Designing a small helical binder for an acyl carrier protein

An acidic helix poses an awkward chemical problem. Its carboxylates invite salt bridges but are already comfortable in water, and the few greasy side chains between them offer little surface to bury. Such a helix formed most of the site here, on an acyl carrier protein from Aurantimonadaceae.

The target sequence: MLTSAVDAASAEARAVVGPKVRAAIADILGVAKFEVTDGASLTNDLGADSLDLVEIAIELEGQFDVVLDDETVERAASVKDFVDAVMTCLARRAS

The starting binder, 72 residues long: SARQERAERELRDVFRDYLRALRPLRRTPEFQREAAEALGMEDPEAAAAVVAQPERRRLRREYDELLARILQ

Predicted complex (target, then binder):
């Protein structure tokens, strides 16, 4: 029961977090929202450079009131990686 | 090269630290409200983003210049 409730709450949180992360990425990179899919490569598909990734991370930290560590940001290859990073920070805060 | 990669990381880290220090100032309700008032915009977050644009463009130029020096 507790585990199922936690899983449902996590899925609901991801449904809110995902679109917000994708919108922030689209805005910062200047690309259309439909191009920002979970599997999209930030550098190869969306043209992000290192400063862009930093800007994305800082924007997400502000929106969600979390801290994204530098290693996580450096390793982020795809849009999904940023969504996962935010979800991990939110899960850690809730516990 | 390994030397260029290290320099690139250091450059990114400096800009990250600077942007992280600025973020609280730009997300305060007071800054957002003042920006909306000054620009006559209904959306405080959008107004704050517009006010921040010149600084973002300046930072992009500085970053690009420094990166070009690293890669030459």
């Amino acid at each position: 029961m507790l585990t199922s409730a936690v899983d449902a709450a996590s899925a609901e949180a991801r449904a809110v977090v995902g679109p917000k992360v994708r919108a922030a990425i689209a805005d910062i990179l200047g690309v259309a929202k439909f191009e920002v899919t979970d599997g999209a490569s930030l550098t190869n598909d969306l043209g992000a450079d290192s400063l862009d990734l930093v800007e994305i991370a800082i924007e997400l930290e502000g929106q969600f009131d979390v801290v994204l560590d530098d290693e996580t940001v450096e390793r982020a290859a795809s849009v999904k990686d940023f969504v996962d990073a935010v979800m991990t920070c939110l899960a850690r805060r809730a516990s | 090269s390994a030397r260029q990669e290290r320099a690139e990381r250091e450059l990114r880290d400096v800009f990250r630290d600077y942007l992280r220090a600025l973020r609280p100032l730009r997300r305060t309700p007071e800054f957002q409200r003042e920006a909306a008032e000054a620009l006559g915009m209904e959306d405080p977050e959008a107004a704050a983003a517009v006010v921040a644009q010149p600084e973002r463009r300046r930072l992009r130029r500085e970053y690009d210049e420094l990166l070009a020096r690293i890669l030459q």

The structures were all computed, and every effect described comes from a model's assessment of the interface, with nothing measured.

On the target, Leu51, Val54 and Ile58 formed a hydrophobic strip, flanked by acids including Asp49, Asp52, Glu55, Glu61, Asp70 and Glu74. The binder met it with its first and third helices. Each candidate was made from the best design so far, called the parent sequence. Edited residues always belong to the binder, and the partners they touch belong to the target.

The first candidate changed Arg23 to Leu, Ala46 to Glu and Ala49 to Val. Arg23, in the first helix, had rested on Ile58 and Gly62, while neither third-helix alanine had a steady partner. Against the parent sequence, the trio was a predicted win on binding and was carried forward. Leu23 kept only Ile58, and the binder's Arg27 gained a hydrogen bond to that residue's backbone. Leucine may suit this greasy spot, though the three edits share the credit.

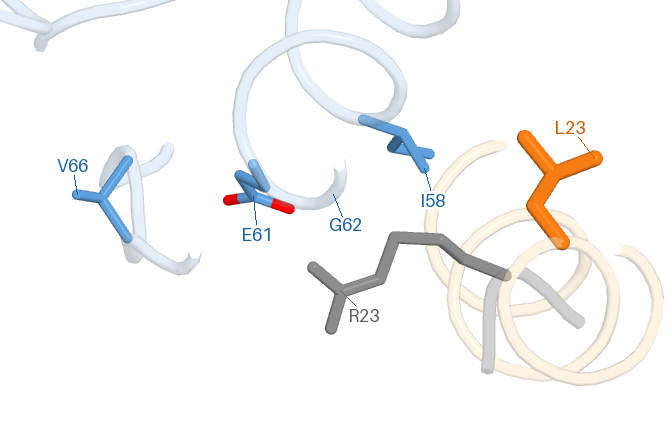
Arg23 to Leu near target Ile58 and Gly62, with the old side chain gray, the new one orange and target residues blue. These views use one predicted model apiece and draw its polar contacts as dashes; the text counts only contacts that most of the models share.

Next, the third helix received Arg56 to Lys, Arg60 to Leu and Asp64 to Ser. Arg56 had bonded to Glu55 and the Ile28 backbone, Arg60 had paired with Asp49 and Asp52 and touched Leu51, and Asp64 had sat near the like-charged Asp49. This binder was predicted to bind far worse, and the model could not place it reliably. Leucine cannot replace Arg60's salt bridges, which is one possible cause.

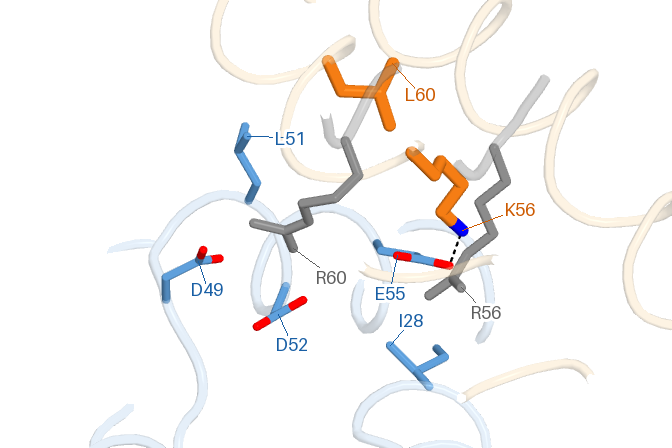
Arg56 to Lys and Arg60 to Leu, with target Asp49, Asp52 and Glu55.

Another candidate combined Leu19 to Phe, Arg20 to Tyr and Tyr63 to Phe. In the first helix, Leu19 had grazed the strip, and Arg20 had lain on Ile58 while bonding to Glu61, Asp70 and the Leu68 backbone. The third helix's Tyr63 had touched Leu51. Predicted recognition of the target was poorer, and the binding geometry became uncertain. Losing Arg20's charge may have contributed.

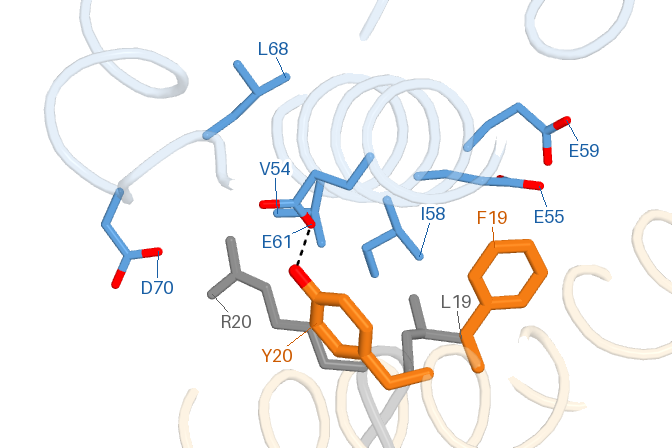
Arg20 to Tyr and Leu19 to Phe, with target Ile58, Glu61 and Asp70.

Glu8 to Met, Arg12 to Met and Arg60 to Ser followed. Early in the first helix, Glu8 had brushed Ser50, and Arg12 had touched Ser50 and Val54 and paired with Glu74. Arg60 had held Asp49 and Asp52. In the model, this variant performed far worse than the parent sequence. No dependable complex emerged, and suspicion again fell on the removal of Arg60.

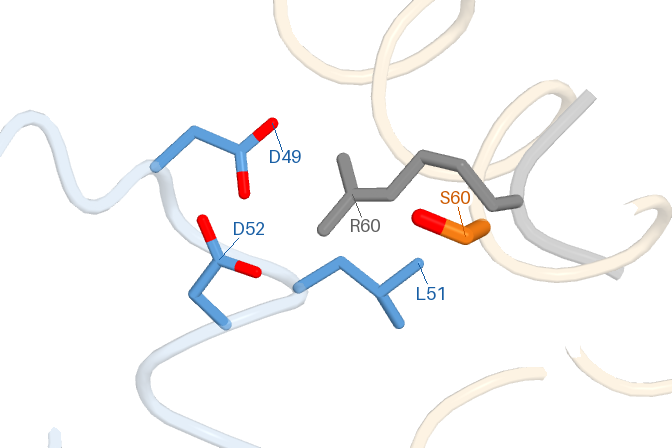
Arg60 to Ser, overlaid on the parent pose beside target Asp49, Leu51 and Asp52.

Ala7 to Gln and Leu66 to Gln altered first- and third-helix residues with no lasting target contact. The predicted consequence was stronger binding, and both edits were kept. Neither glutamine engaged the target, so the contacts do not explain the gain.

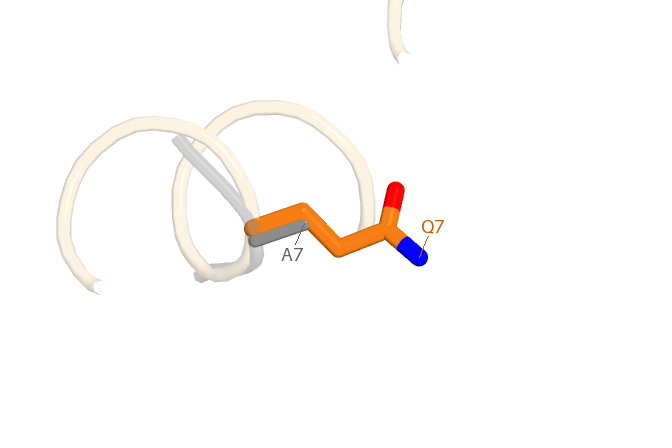
Ala7 to Gln, with no target residue close enough to draw.

Asp17 to Ile, Leu23 to Arg and Tyr63 to Trp came next. Asp17 had lacked a partner, Leu23 had touched Ile58, and Tyr63 had touched Leu51. The set likely lost heavily on binding, and its placement was unreliable. The starting binder had docked with Arg23, so that reversal alone seems an insufficient explanation.

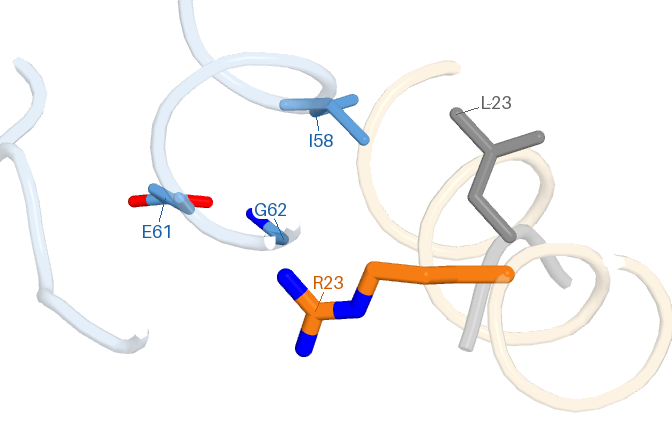
Leu23 to Arg, with target Ile58, Glu61 and Gly62.

Leu19 to Met, Arg20 to Tyr and Tyr63 to Asp replaced a light touch on the strip, the links to Glu61 and Asp70, and a ring against Leu51. The binder was expected to bind far worse, with no convincing docking. Removing a positive charge and adding a negative one probably suited this acidic surface badly.

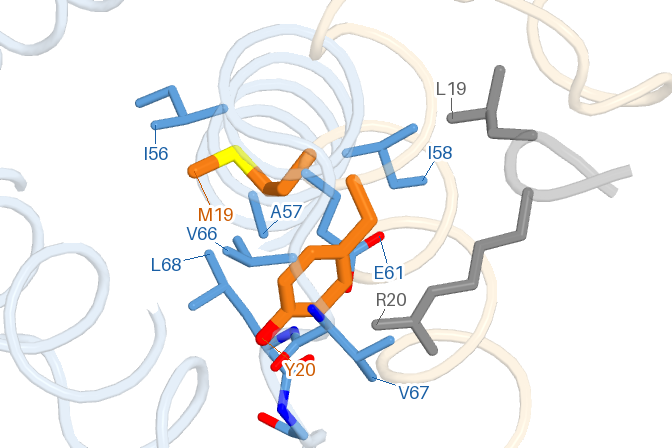
Arg20 to Tyr and Leu19 to Met, overlaid on the parent pose near target Ile58, Glu61 and Leu68.

The next candidate carried Arg16 to Lys, Leu59 to Asn and Asp64 to Glu. The first helix's Arg16 had lain on Val54 and paired with Asp70, Leu59 had no steady partner, and Asp64 had neighbored Asp49. Modelled recognition was poorer. Lys16 kept the salt bridge and reached Ile58, while Glu64 remained near Asp49. The binder shifted, however, costing Arg12 its packing on Val54 and Glu74 and Arg20 its backbone hydrogen bond. Conserving charge apparently did not conserve the fit.

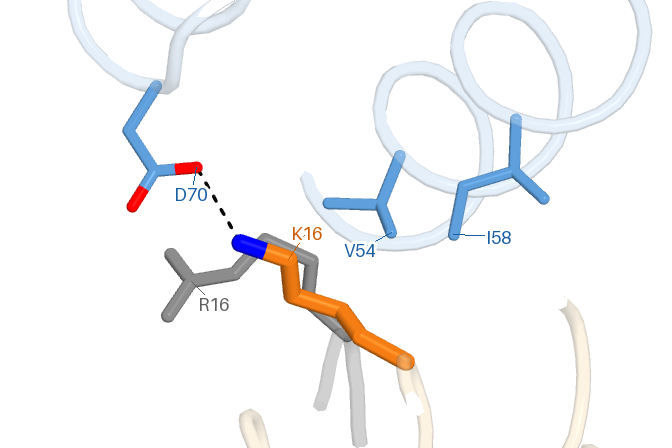
Arg16 to Lys, with target Val54, Ile58 and Asp70.

Arg12 to Phe was tried alone, replacing the side chain that had touched Ser50 and Val54 and paired with Glu74. The variant outperformed the parent sequence in the prediction and took its place. Phe12 covered Ser50, Leu51 and Val54. The binder's Leu19 settled onto Leu51 and Val54 and its Pro24 onto Ile58, although Arg60 left Leu51. Covering the strip seems to have been worth more than an exposed salt bridge.

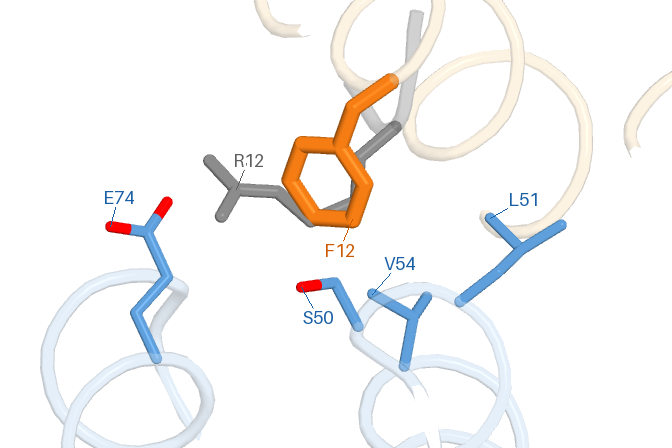
Arg12 to Phe, with target Ser50, Leu51, Val54 and Glu74.

Phe12 to Leu, Phe15 to Ala and Tyr63 to Phe then changed three rings that had all touched Leu51. The predicted consequence was weaker binding. Phe63 held on, but Leu12 lost Leu51, Ala15 scarcely reached it, and the binder's Leu19 moved toward Ile58. The smaller side chains probably left Leu51 less well covered.

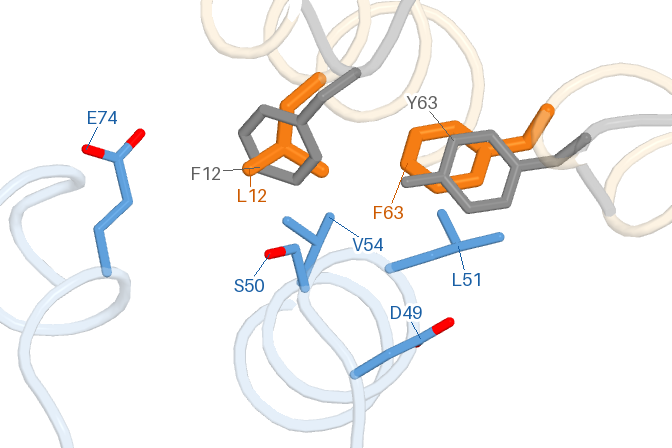
Phe12 to Leu and Tyr63 to Phe, with target Ser50, Leu51 and Val54.

Leu19 to Tyr, Arg20 to Asn and Arg26 to Tyr all fell in the first helix. Leu19 had packed against Leu51 and Val54, Arg20 had held Glu61 and Asp70, and Arg26 had paired with Glu59. The combination was a large predicted loss, with no trustworthy arrangement. Giving up two arginines facing acids is a plausible reason.

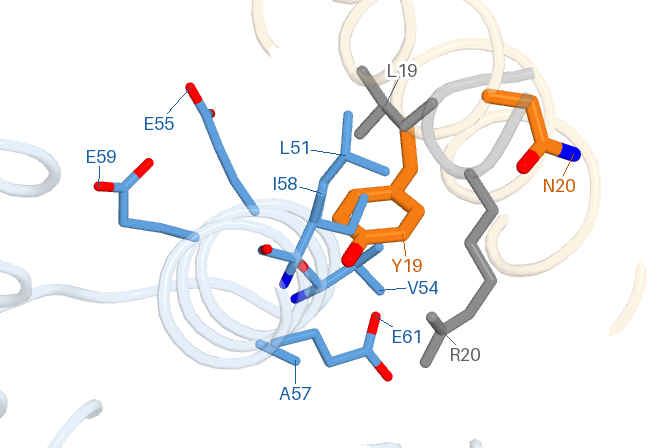
Arg20 to Asn and Leu19 to Tyr, overlaid on the parent pose near target Val54, Ile58 and Glu61.

Leu19 to Arg, Arg56 to Asn and Tyr63 to Val replaced two residues that had touched Leu51 and one that had paired with Glu55. This binder plausibly bound far worse, as the model judged it, and its position was unresolved. A charge on the strip and a smaller neighbor for Leu51 could both have hurt.

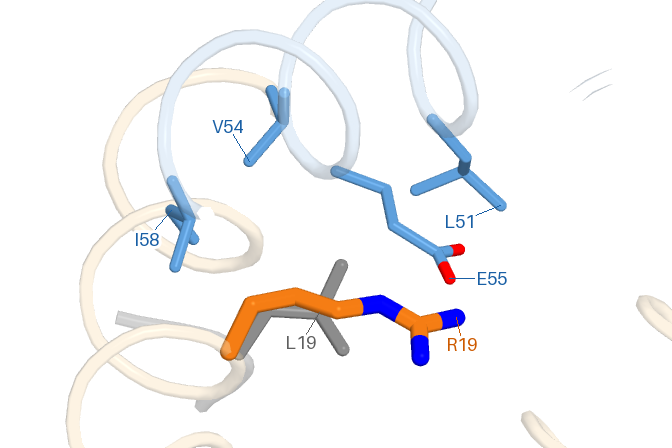
Leu19 to Arg, with target Leu51, Val54, Glu55 and Ile58.

Arg20 to Asn, on its own, replaced the link to Ile58, Glu61, Asp70 and the Leu68 backbone. Computed recognition was poorer. Asn20 retained only Ile58. Being short and neutral, it could not reproduce the polar network, which suggests that those bonds mattered.

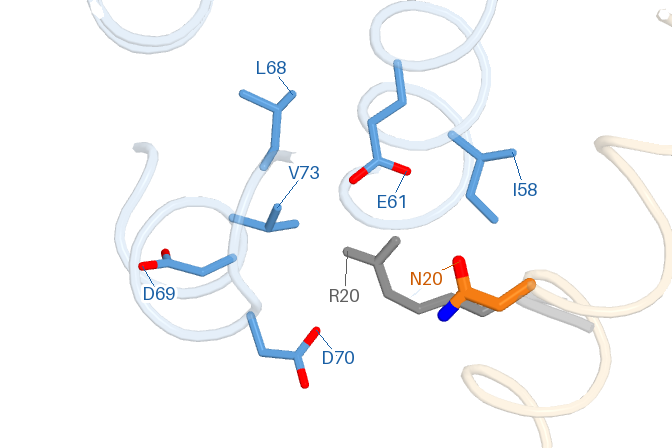
Arg20 to Asn, with target Ile58, Glu61, Leu68 and Asp70.

Leu19 to Ile swapped an isomer into the position resting on Leu51 and Val54. The variant was predicted to perform far worse than the parent sequence. Ile19 kept Leu51 but traded Val54 for Glu55 and Ile58. Branching next to the backbone may have fitted poorly here, though the contacts hardly explain so large a drop.

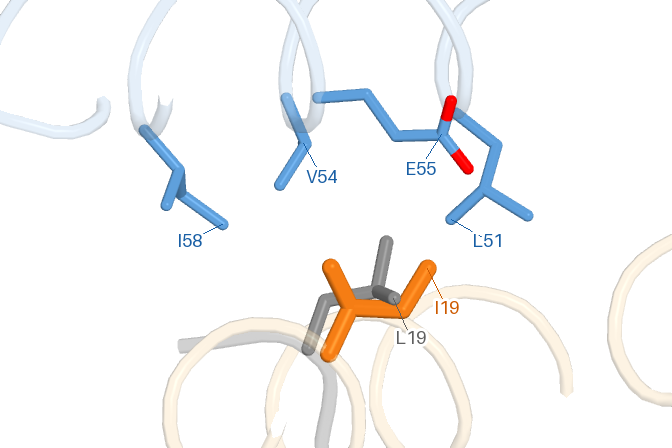
Leu19 to Ile, with target Leu51, Val54, Glu55 and Ile58.

Tyr18 to Glu changed a first-helix residue with no steady partner. The predicted consequence was roughly preserved binding, and the edit was not kept. Glu18 also stayed clear of the target, presumably making its charge tolerable.

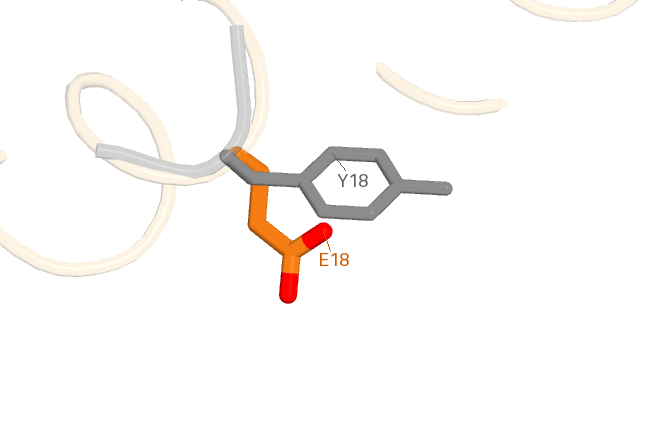
Tyr18 to Glu, with no target residue within drawing range.

Glu55 to Met edited the binder's own Glu55, a third-helix residue without consistent target contact. It likely won on binding and joined the parent sequence. Met55 found no partner either, so the contacts give no reason, although one less negative charge might help near an acidic protein.

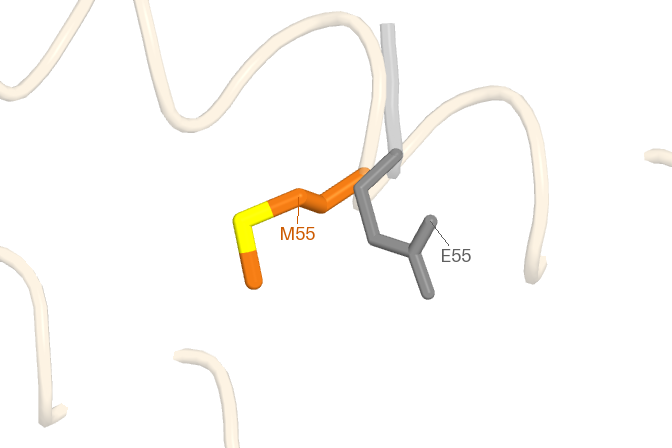
Binder Glu55 to Met, with no target residue near enough to show.

Arg9 to Tyr, Arg27 to Gln and Tyr63 to Trp were made together. Arg9 had paired with Glu74, Arg27 had paired with Glu59 and touched Gly62 and Gln63, and Tyr63 had met Leu51. The binder was expected to bind far worse. Tyr9 and Gln27 only skimmed the target. Trp63 kept Leu51 and hydrogen-bonded to Asp49, but the binder's Phe12 and Phe15 lost Leu51. Both the missing salt bridges and crowding by tryptophan may have contributed.

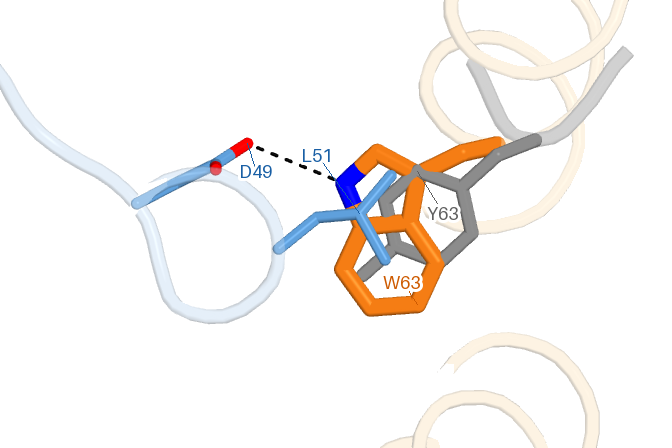
Tyr63 to Trp, with target Asp49 and Leu51.

Phe12 to Arg was paired with Tyr18 to Glu. Phe12 had covered Ser50, Leu51 and Val54, while Tyr18 had no partner. Predicted recognition was far poorer. Arg12 regained Glu74, but the binder's Arg9 lost that salt bridge, and neither Arg12 nor Phe15 packed against Leu51. Since Glu18 alone had made little difference, losing the Phe12 ring was the likelier cause.

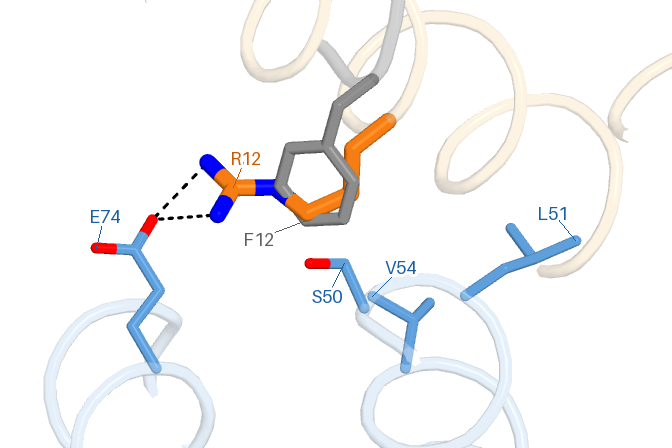
Phe12 to Arg, with target Ser50, Leu51, Val54 and Glu74.

Leu19 to Tyr returned with Leu23 to Ile and Arg56 to Val. Leu19 had touched Leu51 and Val54, Leu23 had touched Ile58, and Arg56 had lain against and paired with the target's Glu55. In the model, the variant performed better than the parent sequence and was kept. Tyr19 and Ile23 preserved the old contacts and both reached Glu55, which Val56 only brushed. Broader packing may have outweighed the lost salt bridge, though no single edit can be credited. Tyr19's earlier setback had come alongside the loss of Arg20 and Arg26.

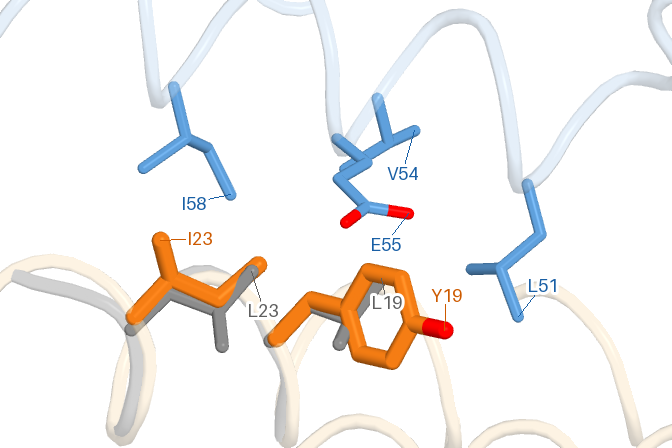
Leu19 to Tyr and Leu23 to Ile, with target Leu51, Val54, Glu55 and Ile58.

That candidate was the best overall, with a confidently modelled interface and predicted binding far better than at the start.

Its sequence: SARQERQERELFDVFRDYYRALIPLRRTPEFQREAAEALGMEDPEEAAVVVAQPMVRRLRREYDEQLARILQ

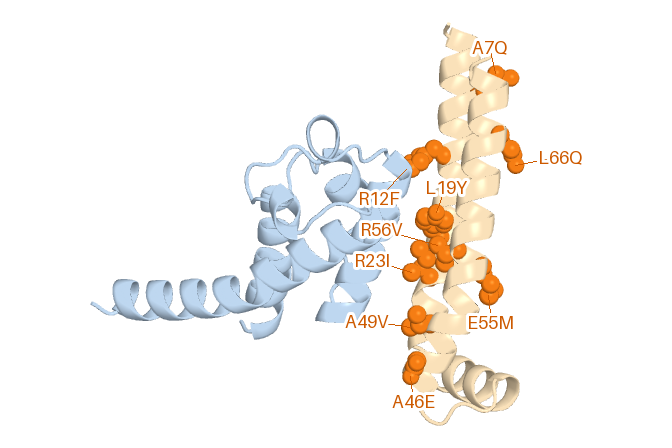
The final complex, with the target pale blue, the binder pale orange and side chains that differ from the start as orange spheres.

The predictions favor a binder that covers the target's hydrophobic strip and rings it with arginines. Around the target's Leu51 and Val54, they favor aromatic side chains: Phe12, the best-supported choice, along with Phe15, Tyr19 and Tyr63. Ile23 and Pro24 supply nonpolar cover for Ile58. At the edges, Arg20 has the clearest case, holding Glu61, Asp70 and the Leu68 backbone. Arg16 with Asp70, Arg26 and Arg27 with Glu59, and Arg60 with Asp49 and Asp52 also look worth keeping, though they were changed only in combinations.

The predictions disfavor arginine at binder position 12, isoleucine at 19 and the loss of Arg20. Less certainly, they warn against shrinking the rings around Leu51 or placing tryptophan at 63. Salt bridges appeared expendable at positions 12 and 56, where losing them came with wider packing along the target's helix.